# Fitting a helical minibinder to Cas2

The site on the bacterial CRISPR-associated endoribonuclease Cas2 mixes nonpolar strand residues with charged side chains and loop backbone. A binder must displace water from this surface without leaving polar groups unpaired.

Target sequence: MSRRFYIVSYDVTDDKRRTRVYKALLGYGDRVQYSVFCCQLNPRERVQMETRLRDEIHHDDDQVLVVDAGPVRGAQPEPEVAYVGKTWKPQPRSLVV

Starting minibinder, 83 residues: MRLTRSDFNELIERLLRRAERYIENGDPSEDAFILISLAVKIYENRPGEFGDEDDDEDSEEDRRIRRRLRRAGRSLIRLRRRQ

Modelled complex:
Amino acid sequence: MSRRFYIVSYDVTDDKRRTRVYKALLGYGDRVQYSVFCCQLNPRERVQMETRLRDEIHHDDDQVLVVDAGPVRGAQPEPEVAYVGKTWKPQPRSLVV
Amino acid sequence: MRLTRSDFNELIERLLRRAERYIENGDPSEDAFILISLAVKIYENRPGEFGDEDDDEDSEEDRRIRRRLRRAGRSLIRLRRRQ
């Protein structure tokens, strides 16, 4: 029931797929930048959104970043980064001493 | 439902707080870089009074956000240099 902020940033190279991703995200939130949306979703809606995005992108070529930025109201846990499609991070966790 | 300027500022602060924790914990700088980059994009597109209202009078909140963004950028540069 509680809604959380999700920031969705996408890098989709194909124009037709990019338009589909854009149109899908309009059903979930507001555009805040060229390829960045802010969505206020409950957990069920988040799963629906991610499933829809997975169906629209090319997993080898496209990247979607989903950041859980915490509750719309109340205490703010740390945002968590998630990816749909190709991972943005070039390196997994490195050991730093 | 439209996001207000205050909502944008809150999102920016949340992103920067997480990036700072990545830096403090020595976690991979790419996550911190991504979060800071996203905060900058959101900041650049904050809704405001349309026109050129950004010229003269910033709120104290606006100035605080800009200072945090600048500090976060410097911290990211230092983090990448340390590895």
């Amino acid at each position: 029931m509680s809604r959380r902020f999700y920031i969705v940033s996408y890098d989709v190279t194909d124009d037709k797929r990019r338009t589909r991703v854009y149109k899908a995200l309009l059903g979930y939130g507001d555009r805040v930048q060229y390829s960045v949306f802010c969505c206020q979703l409950n957990p069920r809606e988040r799963v629906q959104m991610e499933t829809r995005l997975r169906d629209e992108i090319h997993h080898d070529d496209d990247q979607v970043l989903v950041v859980d930025a915490g509750p719309v109201r109340g205490a703010q846990p740390e945002p968590e980064v998630a990816y749909v499609g190709k991972t943005w991070k070039p390196q997994p966790r490195s050991l730093v001493v | 439902m439209r996001l207000t300027r205050s909502d944008f500022n809150e999102l920016i602060e949340r992103l920067l707080r997480r990036a700072e924790r990545y830096i403090e914990n020595g976690d991979p700088s790419e996550d911190a870089f991504i979060l800071i980059s996203l905060a900058v994009k959101i900041y650049e597109n904050r809704p405001g009074e349309f026109g050129d209202e950004d010229d003269d009078e910033d709120s104290e909140e606006d100035r605080r956000i800009r200072r945090r963004l600048r500090r976060a950028g410097r911290s990211l540069i230092r983090l990448r240099r340390r590895q």

All structures and binding outcomes here come from prediction, not measurement. Each round applies swaps to the parent, the best design so far. Residues belong to the binder unless assigned to the target.

## Round 1: Leu15Ala/Glu30Leu

Leu15 in helix 1 rests on target Ile7, and Glu30 in helix 2 on target Pro90. Together these swaps hurt predicted binding, so the parent stays. No reliable complex emerges. Alanine may leave a cavity, or leucine may suit a polar position poorly.

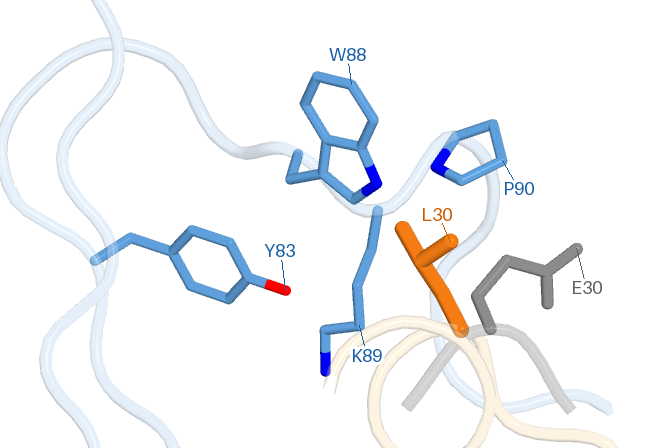
Glu30Leu laid onto the parent's pose, with the old side chain gray, the new one orange, and target Tyr83, Trp88, Lys89 and Pro90 blue. In every panel, a dashed line is a polar contact in that particular model; the discussion ignores those that don't recur across predictions.

## Round 2: Leu3Ala/Arg17Tyr/Asn45Gln

Loop residue Leu3 touches target Cys38, Arg17 in helix 1 grazes target Gln76, and Asn45 in helix 2 meets target Gln33. Modelled binding is worse than the parent's. The variant cannot be placed confidently, and lost leucine packing is only one possible cause.

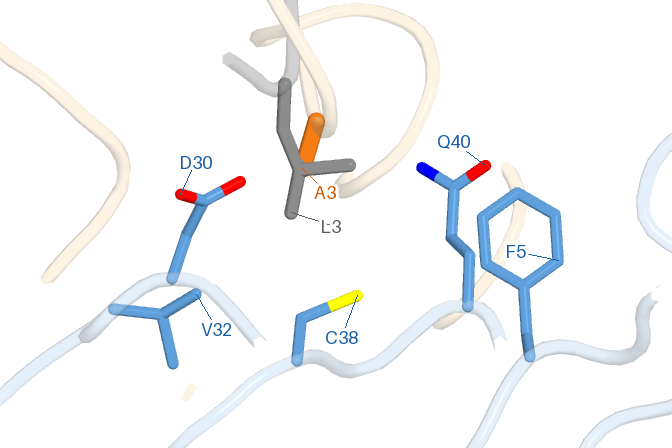
Leu3Ala beside target Phe5, Val32 and Cys38.

## Round 3: Glu30Asp/Asn45Ala

Both swaps shorten helix 2 side chains, which lie against target Pro90 and Gln33 respectively. Predicted affinity increases, and the variant becomes the parent. Both contacts survive, and Ile34 now reaches target Tyr83. Smaller side chains may let the helix settle better, though neither swap is tested alone.

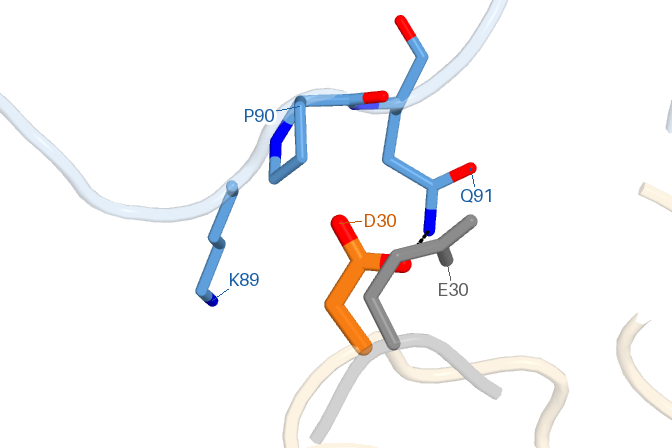
Glu30Asp beside target Lys89, Pro90 and Gln91.

## Round 4: Arg14Glu/Arg82Lys

Arg14 in helix 1 leans on target Phe5 and hydrogen-bonds to the backbone of target Ala69, Gly70 and Pro71. Arg82 in helix 3 has no steady partner. Much predicted affinity is lost, and the parent stays. No convincing pose remains, probably because glutamate cannot donate hydrogen bonds to backbone carbonyls as arginine does.

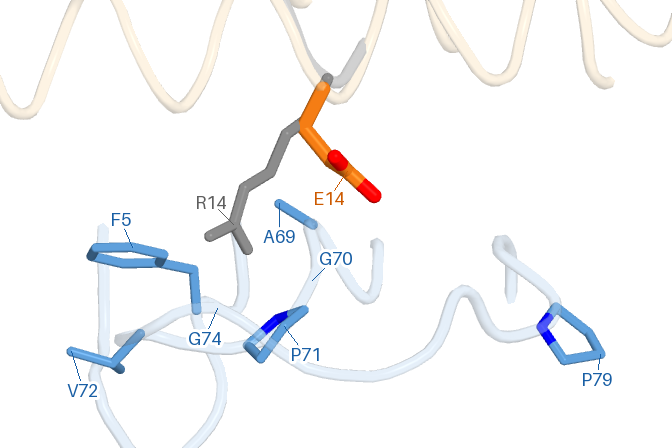
Arg14Glu beside target Phe5, Ala69, Gly70 and Pro71.

## Round 5: Phe8His/Asp31Glu/Ser59Arg

Phe8 in helix 1 covers target Val32. Asp31 in helix 2 touches target Val81 and hydrogen-bonds to target Tyr83, while loop residue Ser59 lacks a partner. This variant is expected to bind less avidly than the parent. His8 only brushes target Val32, Glu31 disengages and Arg59 stays free. These losses apparently outweigh new contacts from Arg17 to target Gln76 and Ala45 to target Val32.

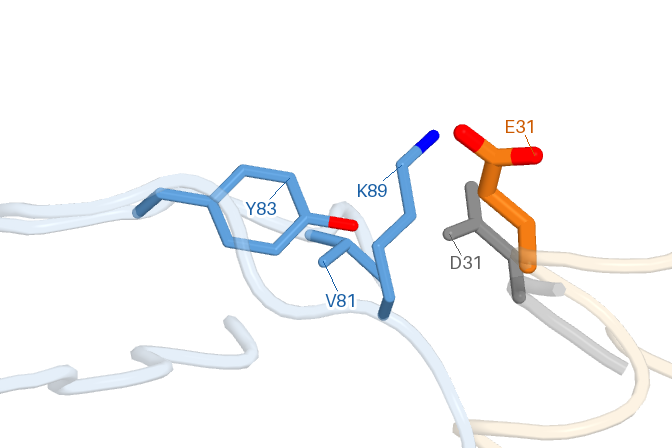
Asp31Glu beside target Val81, Tyr83 and Lys89.

## Round 6: Met1Trp

Met1, in the opening loop, skims target Asp30 and Gln40. The swap hurts computed binding and is dropped. Tryptophan merely grazes target Asp30. Arg14 adds packing against target Ala69, but Arg18 and Asp31 lose theirs against target Glu78 and Val81, suggesting that the bulky ring shifts the binder.

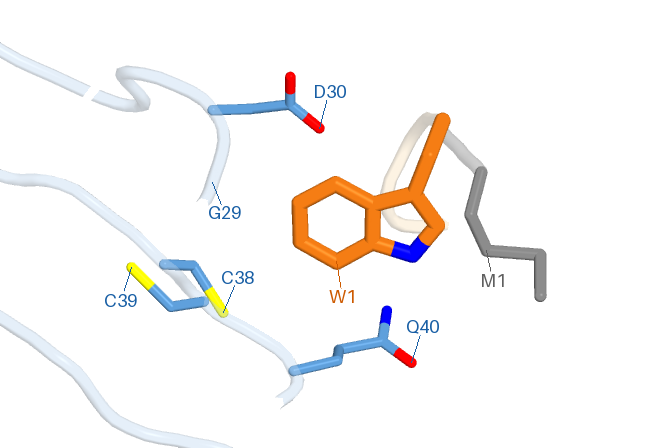
Met1Trp beside target Asp30, Cys38 and Gln40.

## Round 7: Ser37Glu

Ser37 in helix 2 makes no lasting target contact. Predicted binding is better than the parent's, and the swap carries forward. Glu37 lies against target Leu95, plausibly using its methylene groups while its carboxylate stays in water.

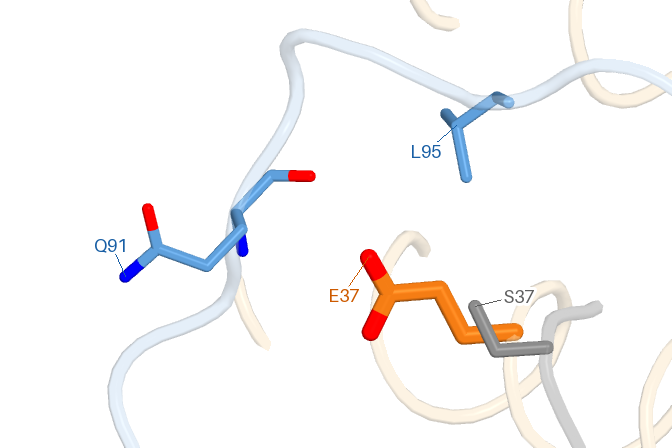
Ser37Glu beside target Gln91 and Leu95.

## Round 8: Asp31Phe/Leu35Asp/Lys41Arg

In helix 2, Asp31 and Leu35 touch target Val81, Asp31 hydrogen-bonds to target Tyr83, and Lys41 makes a backbone hydrogen bond to target Gln33. Computed affinity decreases sharply, so the parent stays. The bound arrangement is uncertain. Placing a charge where leucine met valine is a likely cost, although the other swaps may contribute.

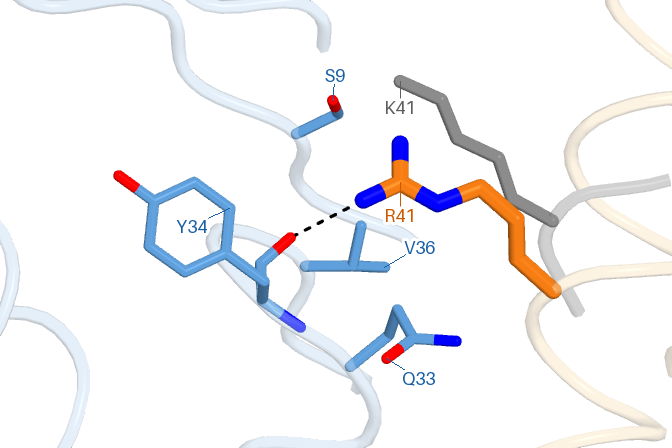
Lys41Arg beside target Gln33, Tyr34 and Val36.

## Round 9: Gly73Lys

Gly73 in helix 3 just reaches target Leu95. Predicted affinity is neither gained nor lost, and the parent is retained. Lys73 finds no steady partner, consistent with a side chain left in solvent.

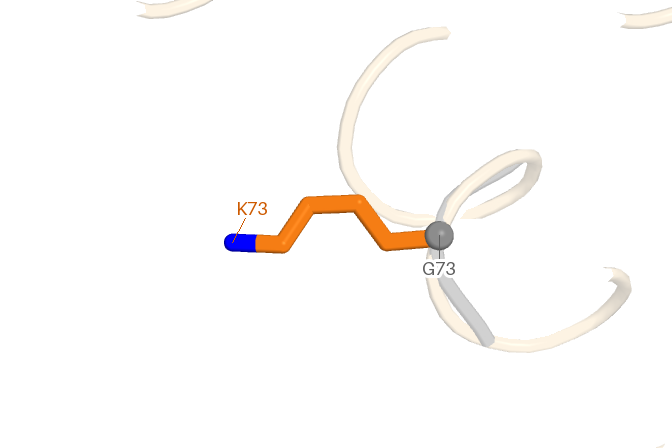
Gly73Lys with the parent laid onto the new pose and no target residue near enough to draw.

## Round 10: Arg21Ala/Phe33Met/Ile42Val

Arg21 in helix 1 forms a salt bridge with target Glu78. In helix 2, Phe33 contacts target Pro90 and Leu95, and Ile42 contacts target Ile7. The variant is expected to bind less avidly than the parent. Ala21 and Met33 lose their partners, and Val42 scarcely reaches target Ile7. Any of these losses could explain the decline.

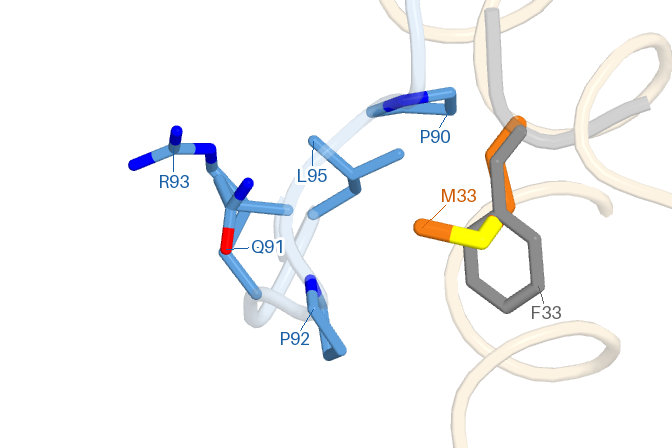
Phe33Met beside target Pro90, Pro92 and Leu95.

## Round 11: Leu11Phe/Leu15Trp

Both helix 1 leucines press against target Ile7, and Leu11 also meets target Phe5. Enlarging them greatly hurts predicted binding, so the parent stays. No dependable pose is found, perhaps because the rigid rings overfill a space that accommodates leucine.

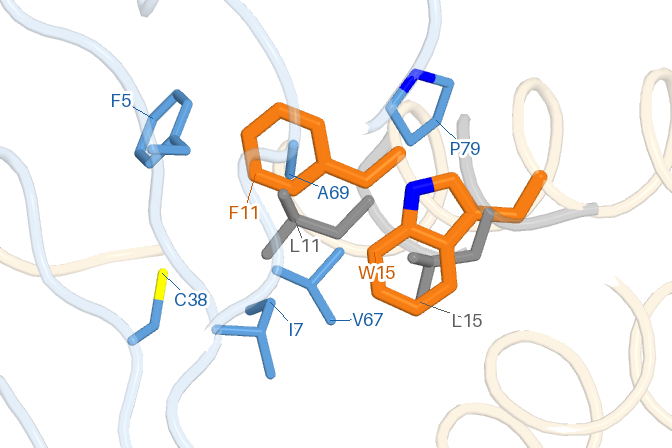
Leu11Phe/Leu15Trp beside target Phe5, Ile7, Cys38 and Val67.

## Round 12: Glu37Leu

Glu37 in helix 2 rests against target Leu95. Modelled binding after the swap is far worse than the parent's. Leu37 holds no steady contact, and binder Asp30 leaves target Pro90. A nonpolar neighbour evidently need not call for a nonpolar residue: glutamate's reach or charge may matter.

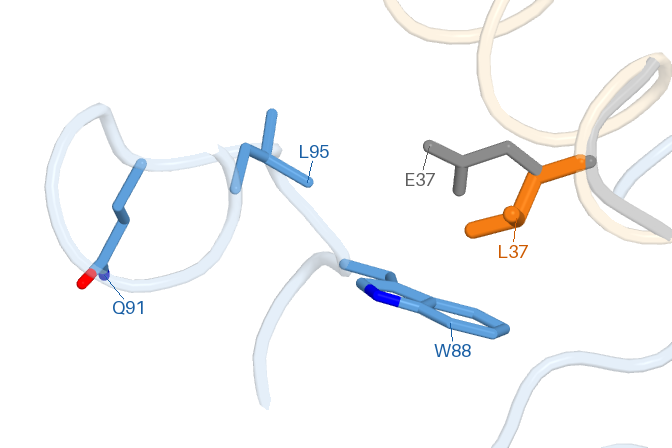
Glu37Leu beside target Trp88, Gln91 and Leu95.

## Round 13: Ser6Glu/Glu44Lys/Gly73Lys

Ser6 in helix 1 has no target partner, Glu44 in helix 2 grazes target Gln33, and Gly73 in helix 3 grazes target Leu95. Predicted affinity increases, giving a new parent.

Glu6 stays free, but Lys44 hydrogen-bonds to the backbone of target Val96. Lys73 lies along target Leu95 and bonds to its backbone, while Val40 gains target Val97. The lysines probably secure the target's tail through its carbonyls. Since Gly73Lys alone makes no difference, any benefit from it seems to need the accompanying swaps.

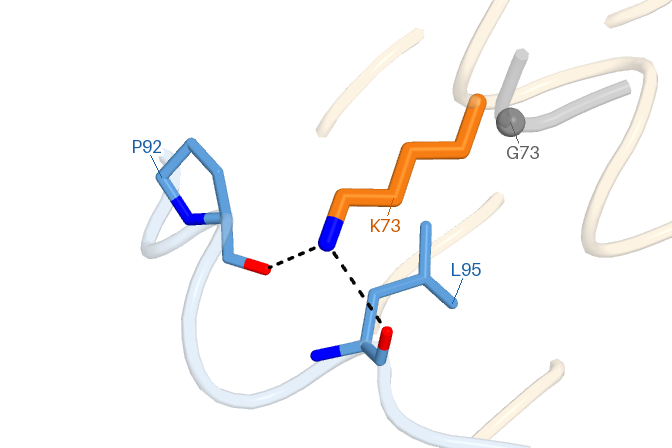
Gly73Lys beside target Pro92 and Leu95.

## Round 14: Leu35Phe/Lys41Ile/Glu49Arg

Along helix 2, Leu35 touches target Val81, Lys41 makes its backbone hydrogen bond to target Gln33, and Glu49 is unengaged. Predicted affinity is gained, and all three swaps carry forward.

Phe35 spans target Pro79 and Val81, Ile41 nestles among target Val32, Gln33 and Val36, and Arg49 stays free. Leu3 also gains target Phe5, Asp30 and Cys39. Broader nonpolar packing plausibly outweighs losses elsewhere, including the bond from Asp31 to target Tyr83.

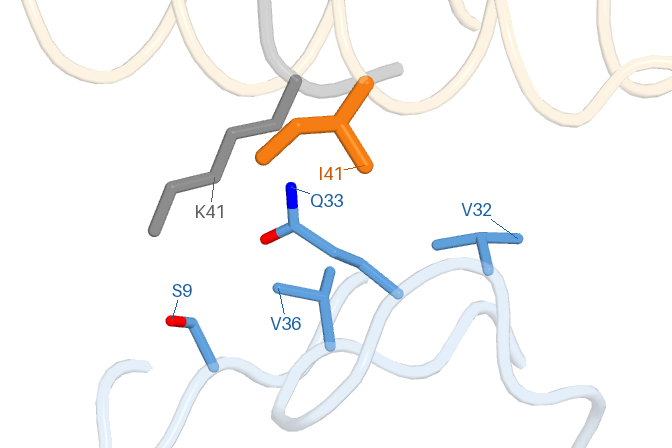
Lys41Ile beside target Val32, Gln33 and Val36.

## Round 15: Phe8His/Asp31Glu/Ile41Lys

Phe8 now contacts target Val32 and Cys38, Asp31 brushes target Val81, and Ile41 sits among target Val32, Gln33 and Val36. The variant is expected to bind far less avidly than the parent.

His8 disengages, Lys41 keeps only target Gln33, and Leu3 loses its recent gains. Glu31 does meet target Val81, and other contacts form elsewhere. Uncovering target Val32 and Val36 is the likeliest cost.

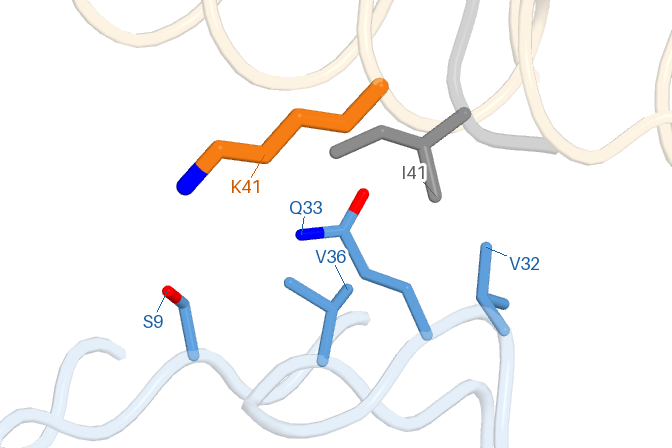
Ile41Lys beside target Val32, Gln33 and Val36.

## Round 16: Met1His/Arg82Ala

Near opposite ends of the binder, Met1 rests on target Asp30 and Arg82 has no steady contact. The swaps neither help nor hurt predicted binding, so the parent stays. His1 touches target Tyr28 and hydrogen-bonds to the backbone of target Gly27 and Tyr28, apparently an even trade. Ala82 remains free.

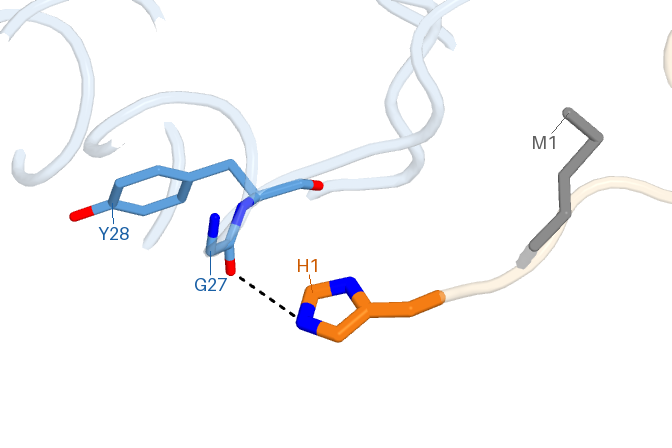
Met1His beside target Gly27 and Tyr28, with the parent laid onto the new pose.

## Round 17: Pro47Met

Pro47 lies in helix 2 without a target partner. Computed binding is better than the parent's, and the swap is kept.

Met47 has no steady contact either, but salt bridges form from Arg49 to target Asp30 and from binder Asp30 to target Lys89. Leu3 shifts its packing toward target Asp30, and Asp7 loses a bond to target Gln40. The benefit is probably indirect: proline lacks the amide hydrogen used in helical bonding, so replacing it may regularize the helix.

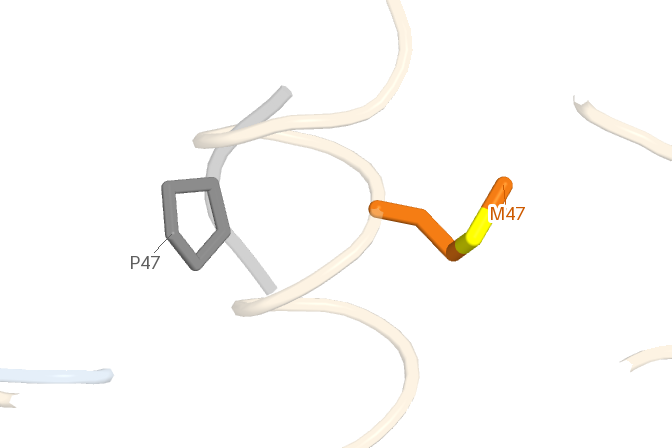
Pro47Met with the parent laid onto the new pose and no target residue near enough to draw.

## Round 18: Leu3Asn/Phe8Met/Glu37Ala

Leu3 contacts target Asp30 and Cys38, Phe8 covers target Val32, and Glu37 meets target Leu95. Predicted affinity decreases, and the parent stays.

Asn3 hydrogen-bonds to target Asp30, Gln40 and the Cys38 backbone, but Met8 only skims target Val32 and Ala37 loses contact. The salt bridge to target Lys89 and other packing on the target's tail also disappear. The new hydrogen bonds, which must compete with water, seemingly cannot repay these losses.

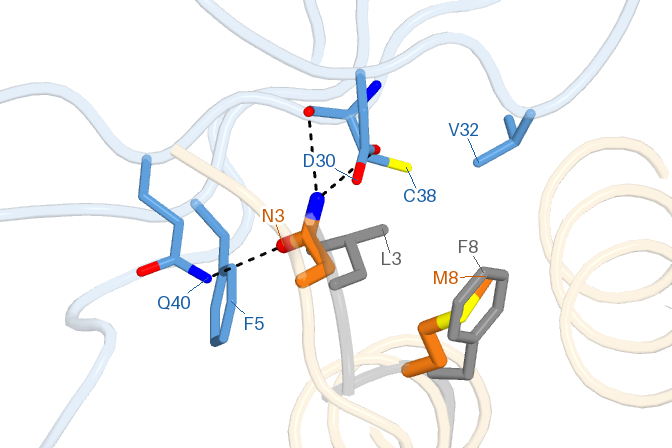
Leu3Asn/Phe8Met beside target Asp30, Val32, Cys38 and Gln40.

## The final design

The best design comes from round 17 and carries Ser6Glu/Glu30Asp/Leu35Phe/Ser37Glu/Lys41Ile/Glu44Lys/Asn45Ala/Pro47Met/Glu49Arg/Gly73Lys. Its interface is confidently modelled, and its predicted binding is far better than the starting design's.

Final sequence: MRLTREDFNELIERLLRRAERYIENGDPSDDAFIFIELAVIIYKARMGRFGDEDDDEDSEEDRRIRRRLRRAKRSLIRLRRRQ

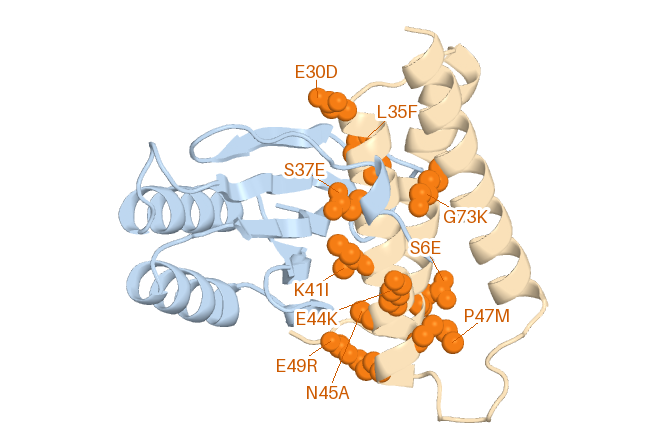
The final complex, with the target pale blue, the binder pale orange and side chains that differ from the start as orange spheres.

## What Cas2 wants from a binder

The predictions favor well-fitted nonpolar side chains over the strands. Leu3, Leu11, Leu15, Leu38 and Ile42 cover the patch around target Phe5, Ile7 and Cys38. Phe8 and Ile41 cover target Val32 and Val36, while Ile34 and Phe35 gather around target Val81.

Around this core they favor charged residues: Arg14 at the backbone of target Ala69 to Pro71, Arg18 and Arg21 at target Glu78, Arg49 at target Asp30, and binder Asp30 at target Lys89. Glu37, Lys44 and Lys73 offer long side chains to the target's tail.

The predictions most directly disfavor tryptophan at binder position 1, leucine at 37 and proline at 47. Combined swaps also argue, less specifically, against reversing the charge at 14, putting polar residues at 8, 35 or 41, shrinking Leu15, or crowding positions 11 and 15 with aromatic rings.